# A nanobody against a Spirochaetota helix-turn-helix domain

The surface our nanobody covers is a stretch of helices and loops on a helix-turn-helix domain protein from Spirochaetota. It mixes aromatic and aliphatic side chains with positively charged ones. All structures and outcomes here are model predictions, untested by experiment.

Target sequence: MSDSEVCQVNDSNDEVMDIERAARFLKCGTSTLYRYVCHRSIPCIKMGSRTLFKRSDLLVWLDQYRRDPVGFLPPGRQVS

Starting nanobody: QVQLQESGGGLVQAGGSLRLSCAASGSDDIPLYEGWYRQAPGKQRELVAAIDLLDKAYYANSVKGRFTISRDNAANTVYLQMNSLKPEDTAVYYCNVVELDPIGRLYDYWGQGTQVTVSS

Here is the predicted structure of the unmutated complex.
């Protein structure tokens, strides 16, 4: 078993964040982050009354909005 | 409503340096990209530099190695350090922020611009 396959991170390196840590990670306000949650536009984990976020889920989610260097033009629909 | 205030422009001789600043206020939406565009007289606005949410920087080929973008999150300010300036860099420089809103739409916000003039 190779070291790279054993190095797939889960709990210890796949940080689970509360609302305040997730807001700092996304550089937005906590009330703003709750609006993303209310619109179901951001991946989160509901555990009773708590809302949590996995770092890996947020990175995948952000990737869908990535502009590559060629795509730094005014907004419009992105093409492959 | 996001408001962007640029500063730091001016007149400089070729080979000189300037540092532009862009202070942002008025919104807490996710700032996917922050950066700088420029527009010379009679030309279209072009990308100069951008920095993404993960602090990766992107540069136009014409400025690579001479310009550096950076961000101070505590001051809510983005900087453009411009070294080894050339007359071709003469333009109005615009700060830009691309925000992701809660329903997944992207919005561009622009400053009023700051003039940079490089004399030969």
């Amino acid at each position: 078993m190779s070291d790279s396959e054993v190095c797939q991170v889960n709990d210890s390196n796949d940080e689970v964040m509360d609302i305040e840590r997730a807001a700092r990670f996304l550089k937005c306000g906590t009330s703003t982050l709750y609006r993303y949650v209310c619109h179901r536009s951001i991946p989160c984990i509901k555990m009773g009354s708590r809302t949590l976020f996995k770092r890996s889920d947020l990175l995948v989610w952000l990737d869908q909005y990535r502009r590559d260097p060629v795509g730094f033009l005014p907004p419009g629909r992105q093409v492959s | 409503q996001v408001q962007l205030q640029e500063s730091g422009g001016g007149l400089v001789q070729a080979g000189g340096s300037l540092r532009l600043s862009c202070a942002a206020s008025g919104s807490d939406d996710i700032p996917l990209y922050e950066g700088w565009y420029r527009q010379a007289p009679g030309k279209q606005r072009e990308l100069v530099a951008a920095i993404d949410l993960l602090d990766k920087a992107y540069y136009a080929n014409s400025v690579k190695g001479r310009f550096t973008i950076s961000r101070d999150n505590a001051a809510n300010t983005v900087y453009l350090q411009m070294n080894s300036l050339k007359p071709e860099d003469t333009a109005v420089y615009y700060c830009n922020v691309v925000e992701l809103d809660p329903i997944g739409r992207l919005y561009d916000y622009w400053g009023q611009g700051t003039q940079v003039t490089v004399s030969s």

Numbering is sequential along each chain, not an antibody scheme. Substitutions are always in the binder, and each mutant is compared with the template, the best design so far.

## D28A/L54F

If the binder carries D28A/L54F, does binding get stronger?

Result: No, predicted binding stays about the same. In CDR1, A28 loses the backbone hydrogen bond that D28 makes with target G29. In CDR2, F54 keeps target F25 and L59 and adds L62. Loss and gain may cancel, or both may be minor. The template stays.

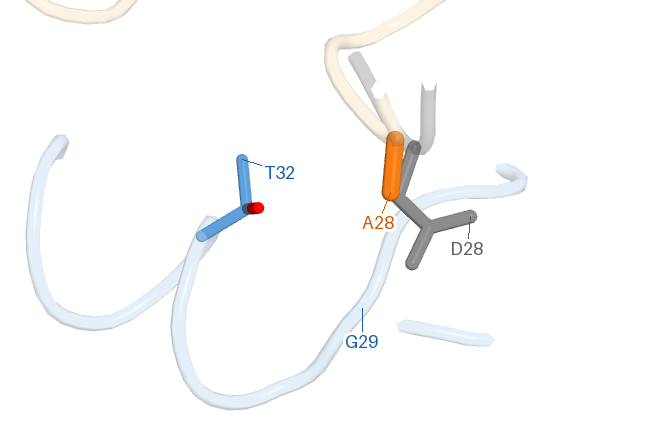
D28A near target G29 and T32, with the old side chain gray, the new one orange and target residues blue. Dashes in these pictures mark polar contacts in a single prediction; some don't hold up in repeat predictions, and the text doesn't count them.

## I30A

Suppose the template acquires I30A: which way does binding move?

Result: Sharply downward, the model predicts. I30 in CDR1 nestles against target L26, C28, Y36 and W61, whereas alanine retains only Y36 and the backbone hydrogen bond to it. The binder shifts, and its L100 loses target Y36. We can infer that isoleucine anchors this hydrophobic patch, so we keep it.

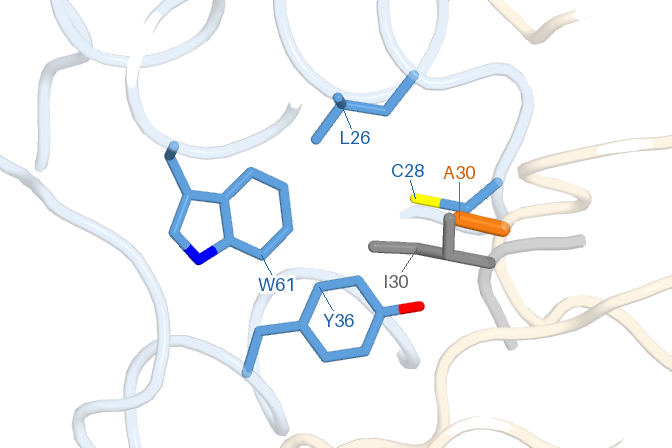
I30A among target L26, C28, Y36 and W61.

## A50V

With A50V, is the complex more or less stable?

Result: About equally stable, as modelled. Either side chain at this CDR2 position rests on target F72, and the extra bulk finds no new partner. A50 remains.

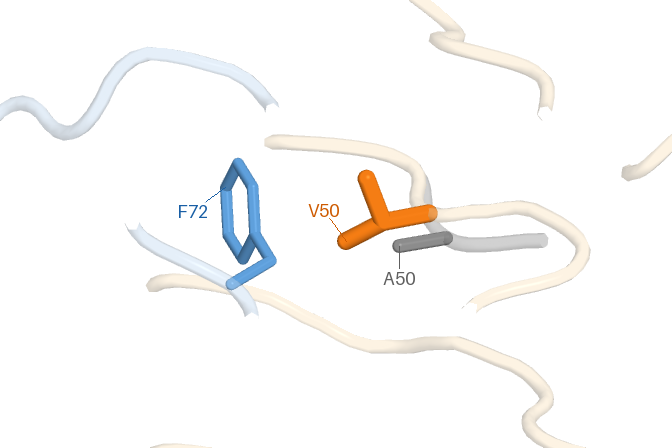
A50V beside target F72.

## Y33P/L106M

Does Y33P/L106M make the binder stick better?

Result: No, predicted binding is far worse, with no reliable placement of the binder. In the template, CDR1's Y33 lies against target R67 and F72 and hydrogen-bonds to the R67 backbone, while CDR3's L106 only grazes target Y65 and R67. Proline lacks tyrosine's aromatic ring and hydroxyl, making it the likelier cause, though the pair cannot prove that. Neither is kept.

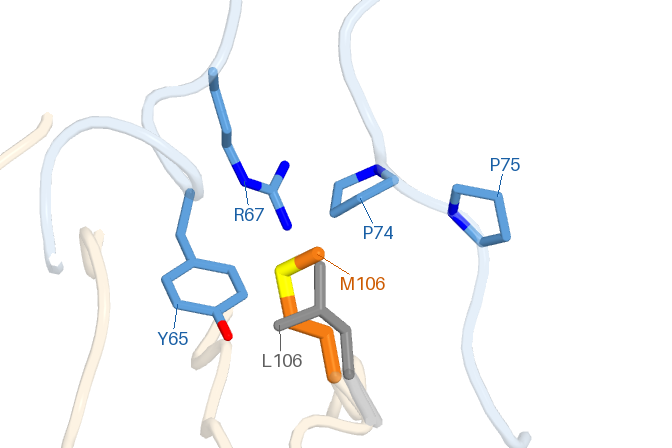
L106M with target Y65, R67, P74 and P75.

## D28L

Does D28L favour or disfavour binding?

Result: It disfavours predicted binding. Leucine loses target G29 and merely brushes T32, while the binder shifts and its D29 settles against target T32 and Y36. Alanine lost the same hydrogen bond without a net penalty, albeit alongside L54F, so leucine's bulk may be the trouble. D28 stays.

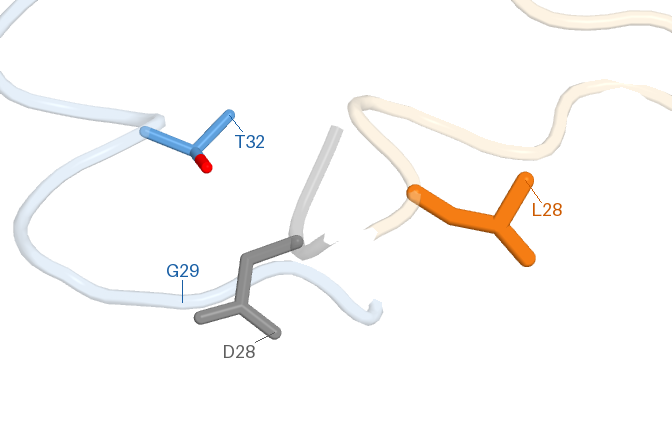
D28L near target G29 and T32.

## Y33R

How does binding shift if the binder takes on Y33R?

Result: It is expected to weaken. Tyrosine's hydrogen bond and its packing against target R67 and F72 vanish, and a positive charge now sits near R67. Lost packing and repulsion probably both contribute. We retain Y33.

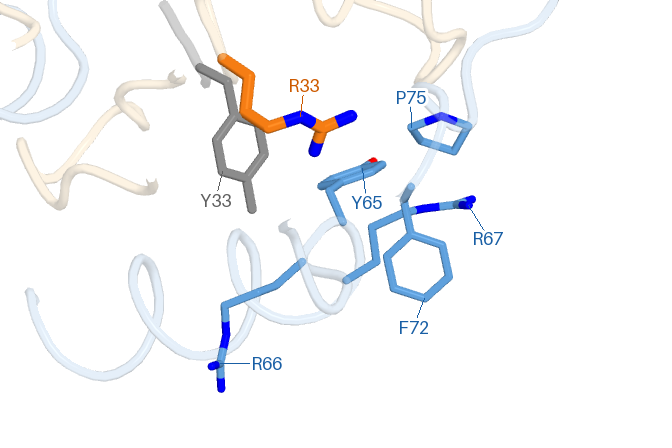
Y33R with target Y65, R66, R67, F72 and P75.

## L106E

If the binder carries L106E, does binding get stronger?

Result: Yes, it is predicted to strengthen. Where leucine makes only glancing contact, glutamate lies along target Y65 and forms a salt bridge with R67. Its methylenes suit the ring and its carboxylate suits the arginine, which plausibly explains the gain. This mutant becomes the template.

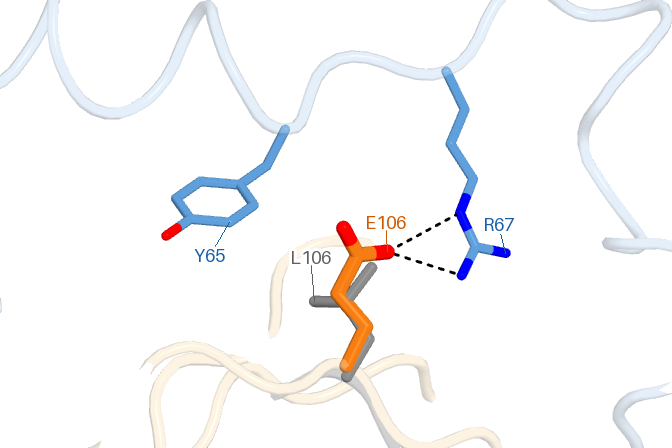
L106E beside target Y65 and R67.

## Y58L

Suppose the template acquires Y58L: where does binding go?

Result: Probably nowhere; the prediction is flat. This CDR2 position trades a faint touch on target P69 for packing against F72, apparently to little effect. Y58 remains.

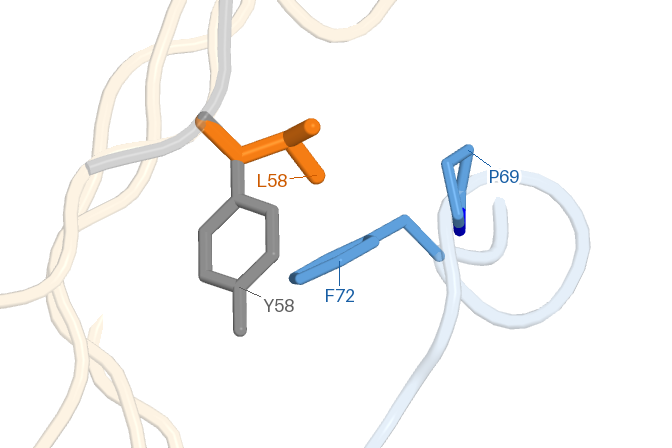
Y58L near target P69 and F72.

## D29G

With D29G, is the complex more or less stable?

Result: About equally stable, by computation. Both residues at this CDR1 position only skim the target around C28, T32 and Y36. The neighbouring binder D28 loses its hydrogen bond to target G29, suggesting that this bond is dispensable. The template is unchanged.

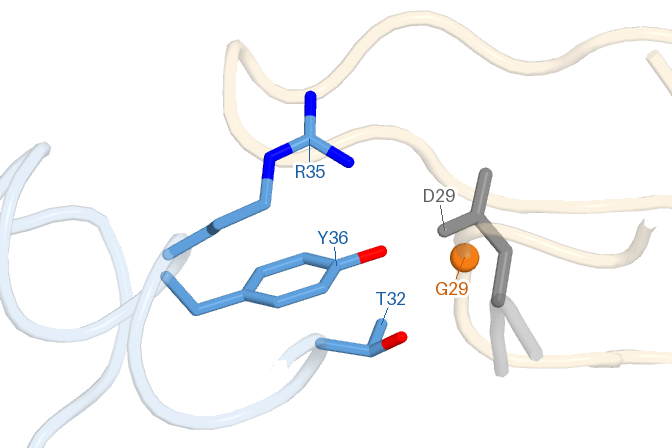
D29G near target T32, R35 and Y36.

## Y33I/L53T/L54Y/P102N

Does Y33I/L53T/L54Y/P102N help the binder stick?

Result: No, predicted binding is much worse, and no dependable arrangement emerges. Besides removing Y33, the mutant puts more polar residues at three packing sites: L53 in CDR2 on target L26, K27 and L62, L54 on F25 and L59, and P102 in CDR3 on R35 and Y36. Any could be responsible, and all are dropped.

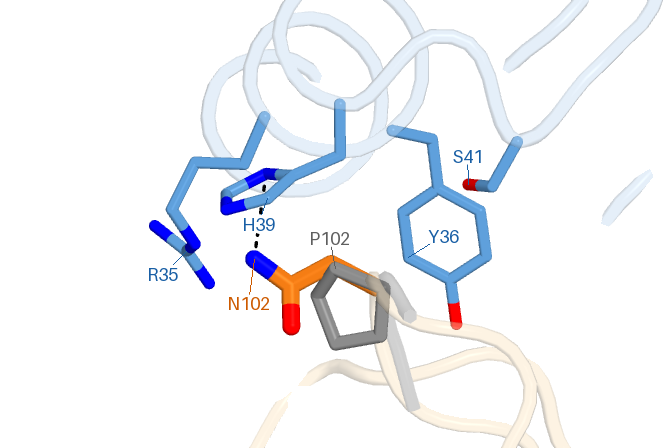
P102N with target R35, Y36, H39 and S41.

## I30V/V98E/L100T/P102F

Does I30V/V98E/L100T/P102F favour or disfavour binding?

Result: It strongly disfavours predicted binding. V30 no longer reaches target L26 or W61. In CDR3, E98 loses valine's contact with target R67, and T100 loses leucine's packing on Y36 and W61. F102 gains target H39, but binder I103 loses it, and binder D108's salt bridge to R67 breaks. Thinner hydrophobic packing is a plausible cause. None is kept.

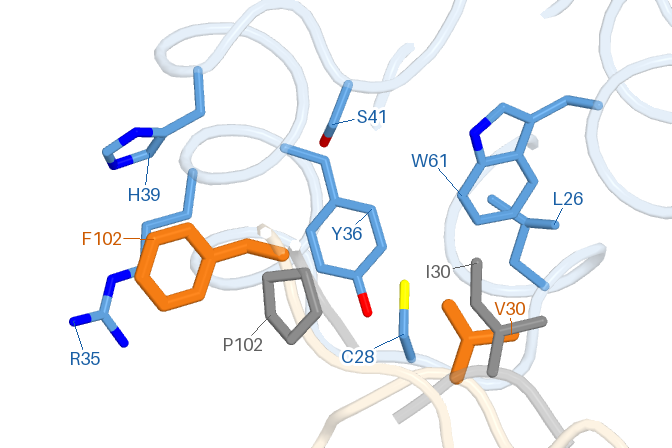
I30V and P102F with target L26, C28, R35, Y36, H39, S41 and W61.

## I30V/P102V

How does binding shift with I30V/P102V?

Result: It is predicted to weaken greatly. V30 again misses target L26 and W61. V102 keeps proline's contacts and adds target H39, and binder D28 gains a backbone hydrogen bond to T32. Given I30A, the shortened side chain is the natural suspect, although losing proline's rigidity could also matter. The template stands.

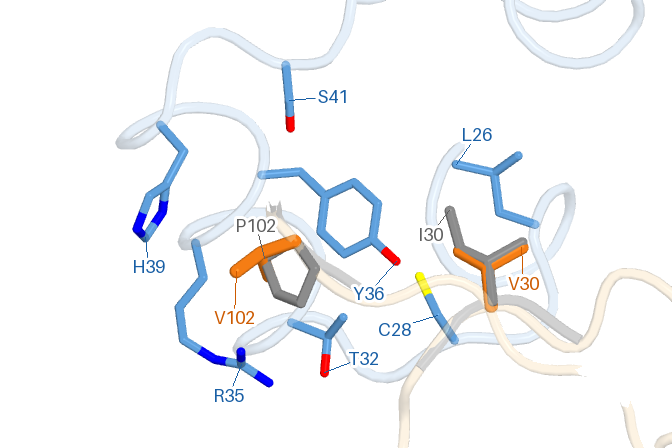
P102V and I30V with target L26, C28, T32, R35, Y36, H39 and S41.

## D29G/L53V/Y58N/N96S

If the binder carries D29G/L53V/Y58N/N96S, does binding get stronger?

Result: Yes, the model predicts that it does. V53 keeps leucine's partners and adds a backbone hydrogen bond to target K27, with which binder D55 now forms a salt bridge. N58 rests on target P69, and binder L54 reaches L62. Position 96 in CDR3 has no lasting contact either way, and binder D28 again loses target G29.

D29G alone was neutral, so a better CDR2 fit is a reasonable inference, but no single substitution can take the credit. All four enter the template.

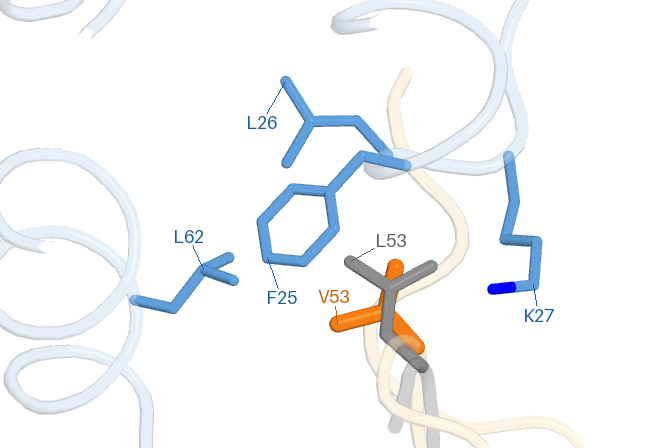
L53V with target F25, L26, K27 and L62.

## G104L/E106V

Suppose the template acquires G104L/E106V: which way does binding move?

Result: Upward, according to the prediction. Glycine at 104 in CDR3 scarcely meets target Y65, whereas leucine reaches S41 and W61. V106 keeps target Y65 but gives up the R67 salt bridge. New hydrophobic packing may outweigh that loss, though the two substitutions are not tried separately. Both are carried forward.

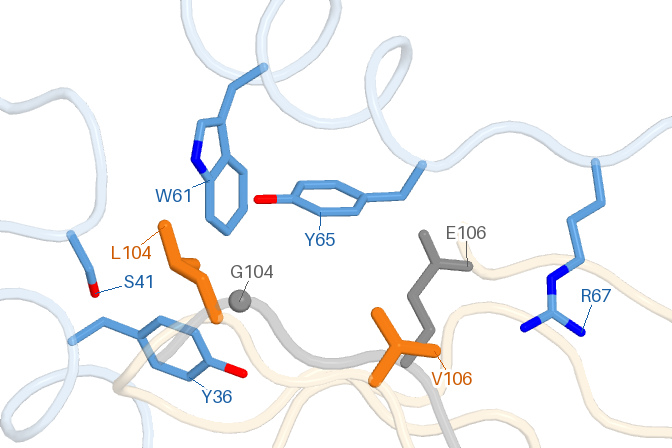
G104L and E106V with target Y36, S41, W61, Y65 and R67.

## P31D/D55G/I103L/L104I

With P31D/D55G/I103L/L104I, is the complex more or less stable?

Result: Less stable, as modelled. Target K27 loses the packing of binder P31, V53 and R71 and the salt bridge from D55. L103 still meets target H39, I104 trades W61 for Y65, and binder L100 loses Y36. The looser hold on K27 may explain much of the decline. We keep the template.

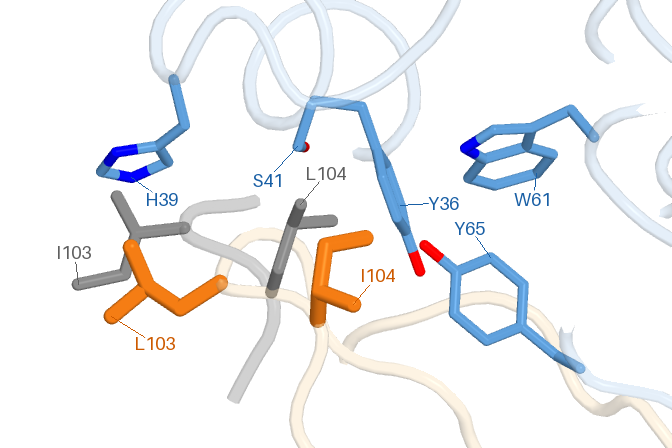
L104I and I103L with target Y36, H39, S41, W61 and Y65.

## L32F/Y33L/D101Q/I103L

Does L32F/Y33L/D101Q/I103L make the binder stick better?

Result: No, predicted binding is far worse. F32 in CDR1 adds target L62 and R66 to Y65, but L33 abandons R67 and F72 for P69. Position 101 in CDR3 still only grazes target Y36, L103 keeps H39, and binder L100 loses Y36. Losing Y33 is the likeliest cause, since every mutant lacking it fares worse. None is adopted.

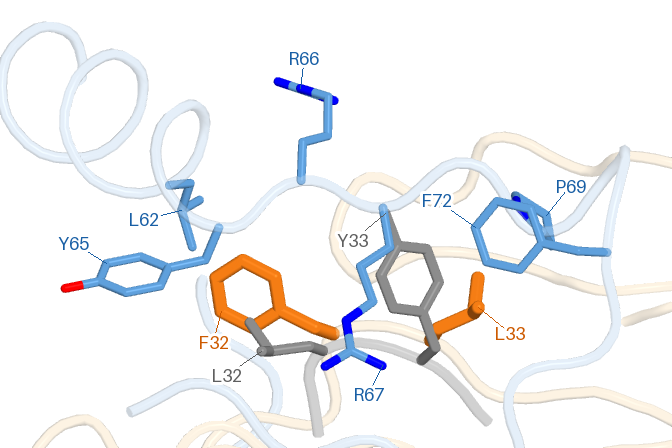
Y33L and L32F with target L62, Y65, R66, R67, P69 and F72.

## D28L/I30N/V53F/D55Y

Does D28L/I30N/V53F/D55Y favour or disfavour binding?

Result: It heavily disfavours predicted binding, and the binder cannot be placed with confidence. The mutant removes the acids that pair with target R35 (D28) and K27 (D55) in this template, makes the position 30 anchor polar, and enlarges position 53. We cannot apportion the damage, and the template stays.

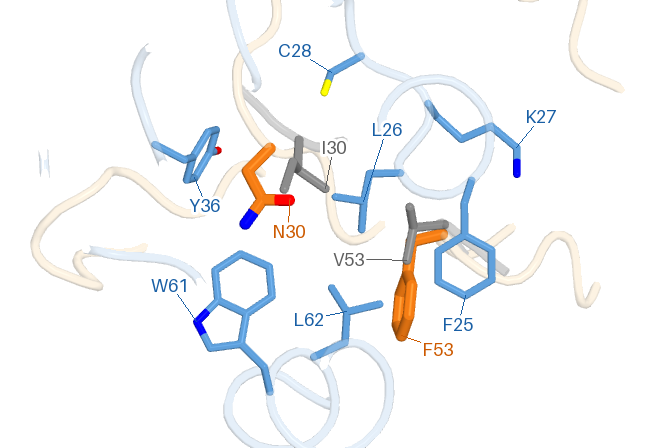
I30N and V53F, laid onto the earlier design's pose, with target F25, L26, K27, C28, Y36, W61 and L62.

## What the target asks of a binder

The best design carries D29G/L53V/Y58N/N96S/G104L/L106V. Its predicted binding is far better than the start's, and its interface is modelled with confidence.

Final nanobody: QVQLQESGGGLVQAGGSLRLSCAASGSDGIPLYEGWYRQAPGKQRELVAAIDVLDKANYANSVKGRFTISRDNAANTVYLQMNSLKPEDTAVYYCSVVELDPILRVYDYWGQGTQVTVSS

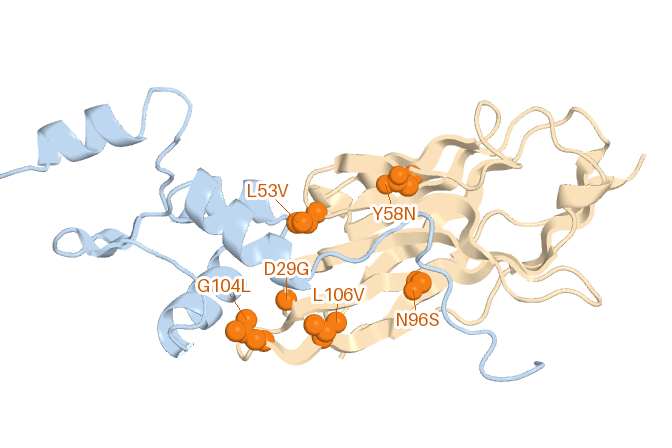
The final complex, target pale blue and binder pale orange, with side chains that differ from the start as orange spheres.

The predictions favour hydrophobic packing around target L26, Y36, W61 and Y65, supplied by isoleucine at binder position 30, leucines at 100 and 104, and valine at 106. They favour tyrosine at 33, against target R67 and F72. Positions 30 and 33 have the firmest evidence, since each is also changed alone.

Less directly, they support binder V53 and L54 on the patch around target F25, L26 and L59, with P31 against K27 and P102 against R35 and Y36. Acids complement the positive charges: binder D28 pairs with target R35, D55 with K27, and D108 with R67. Positions 29, 50 and 58 tolerate the single substitutions tried.

The predictions argue against shrinking I30 or making it polar, replacing Y33 (including with a positive charge beside target R67), putting leucine at 28, and stripping away the contacts around target K27.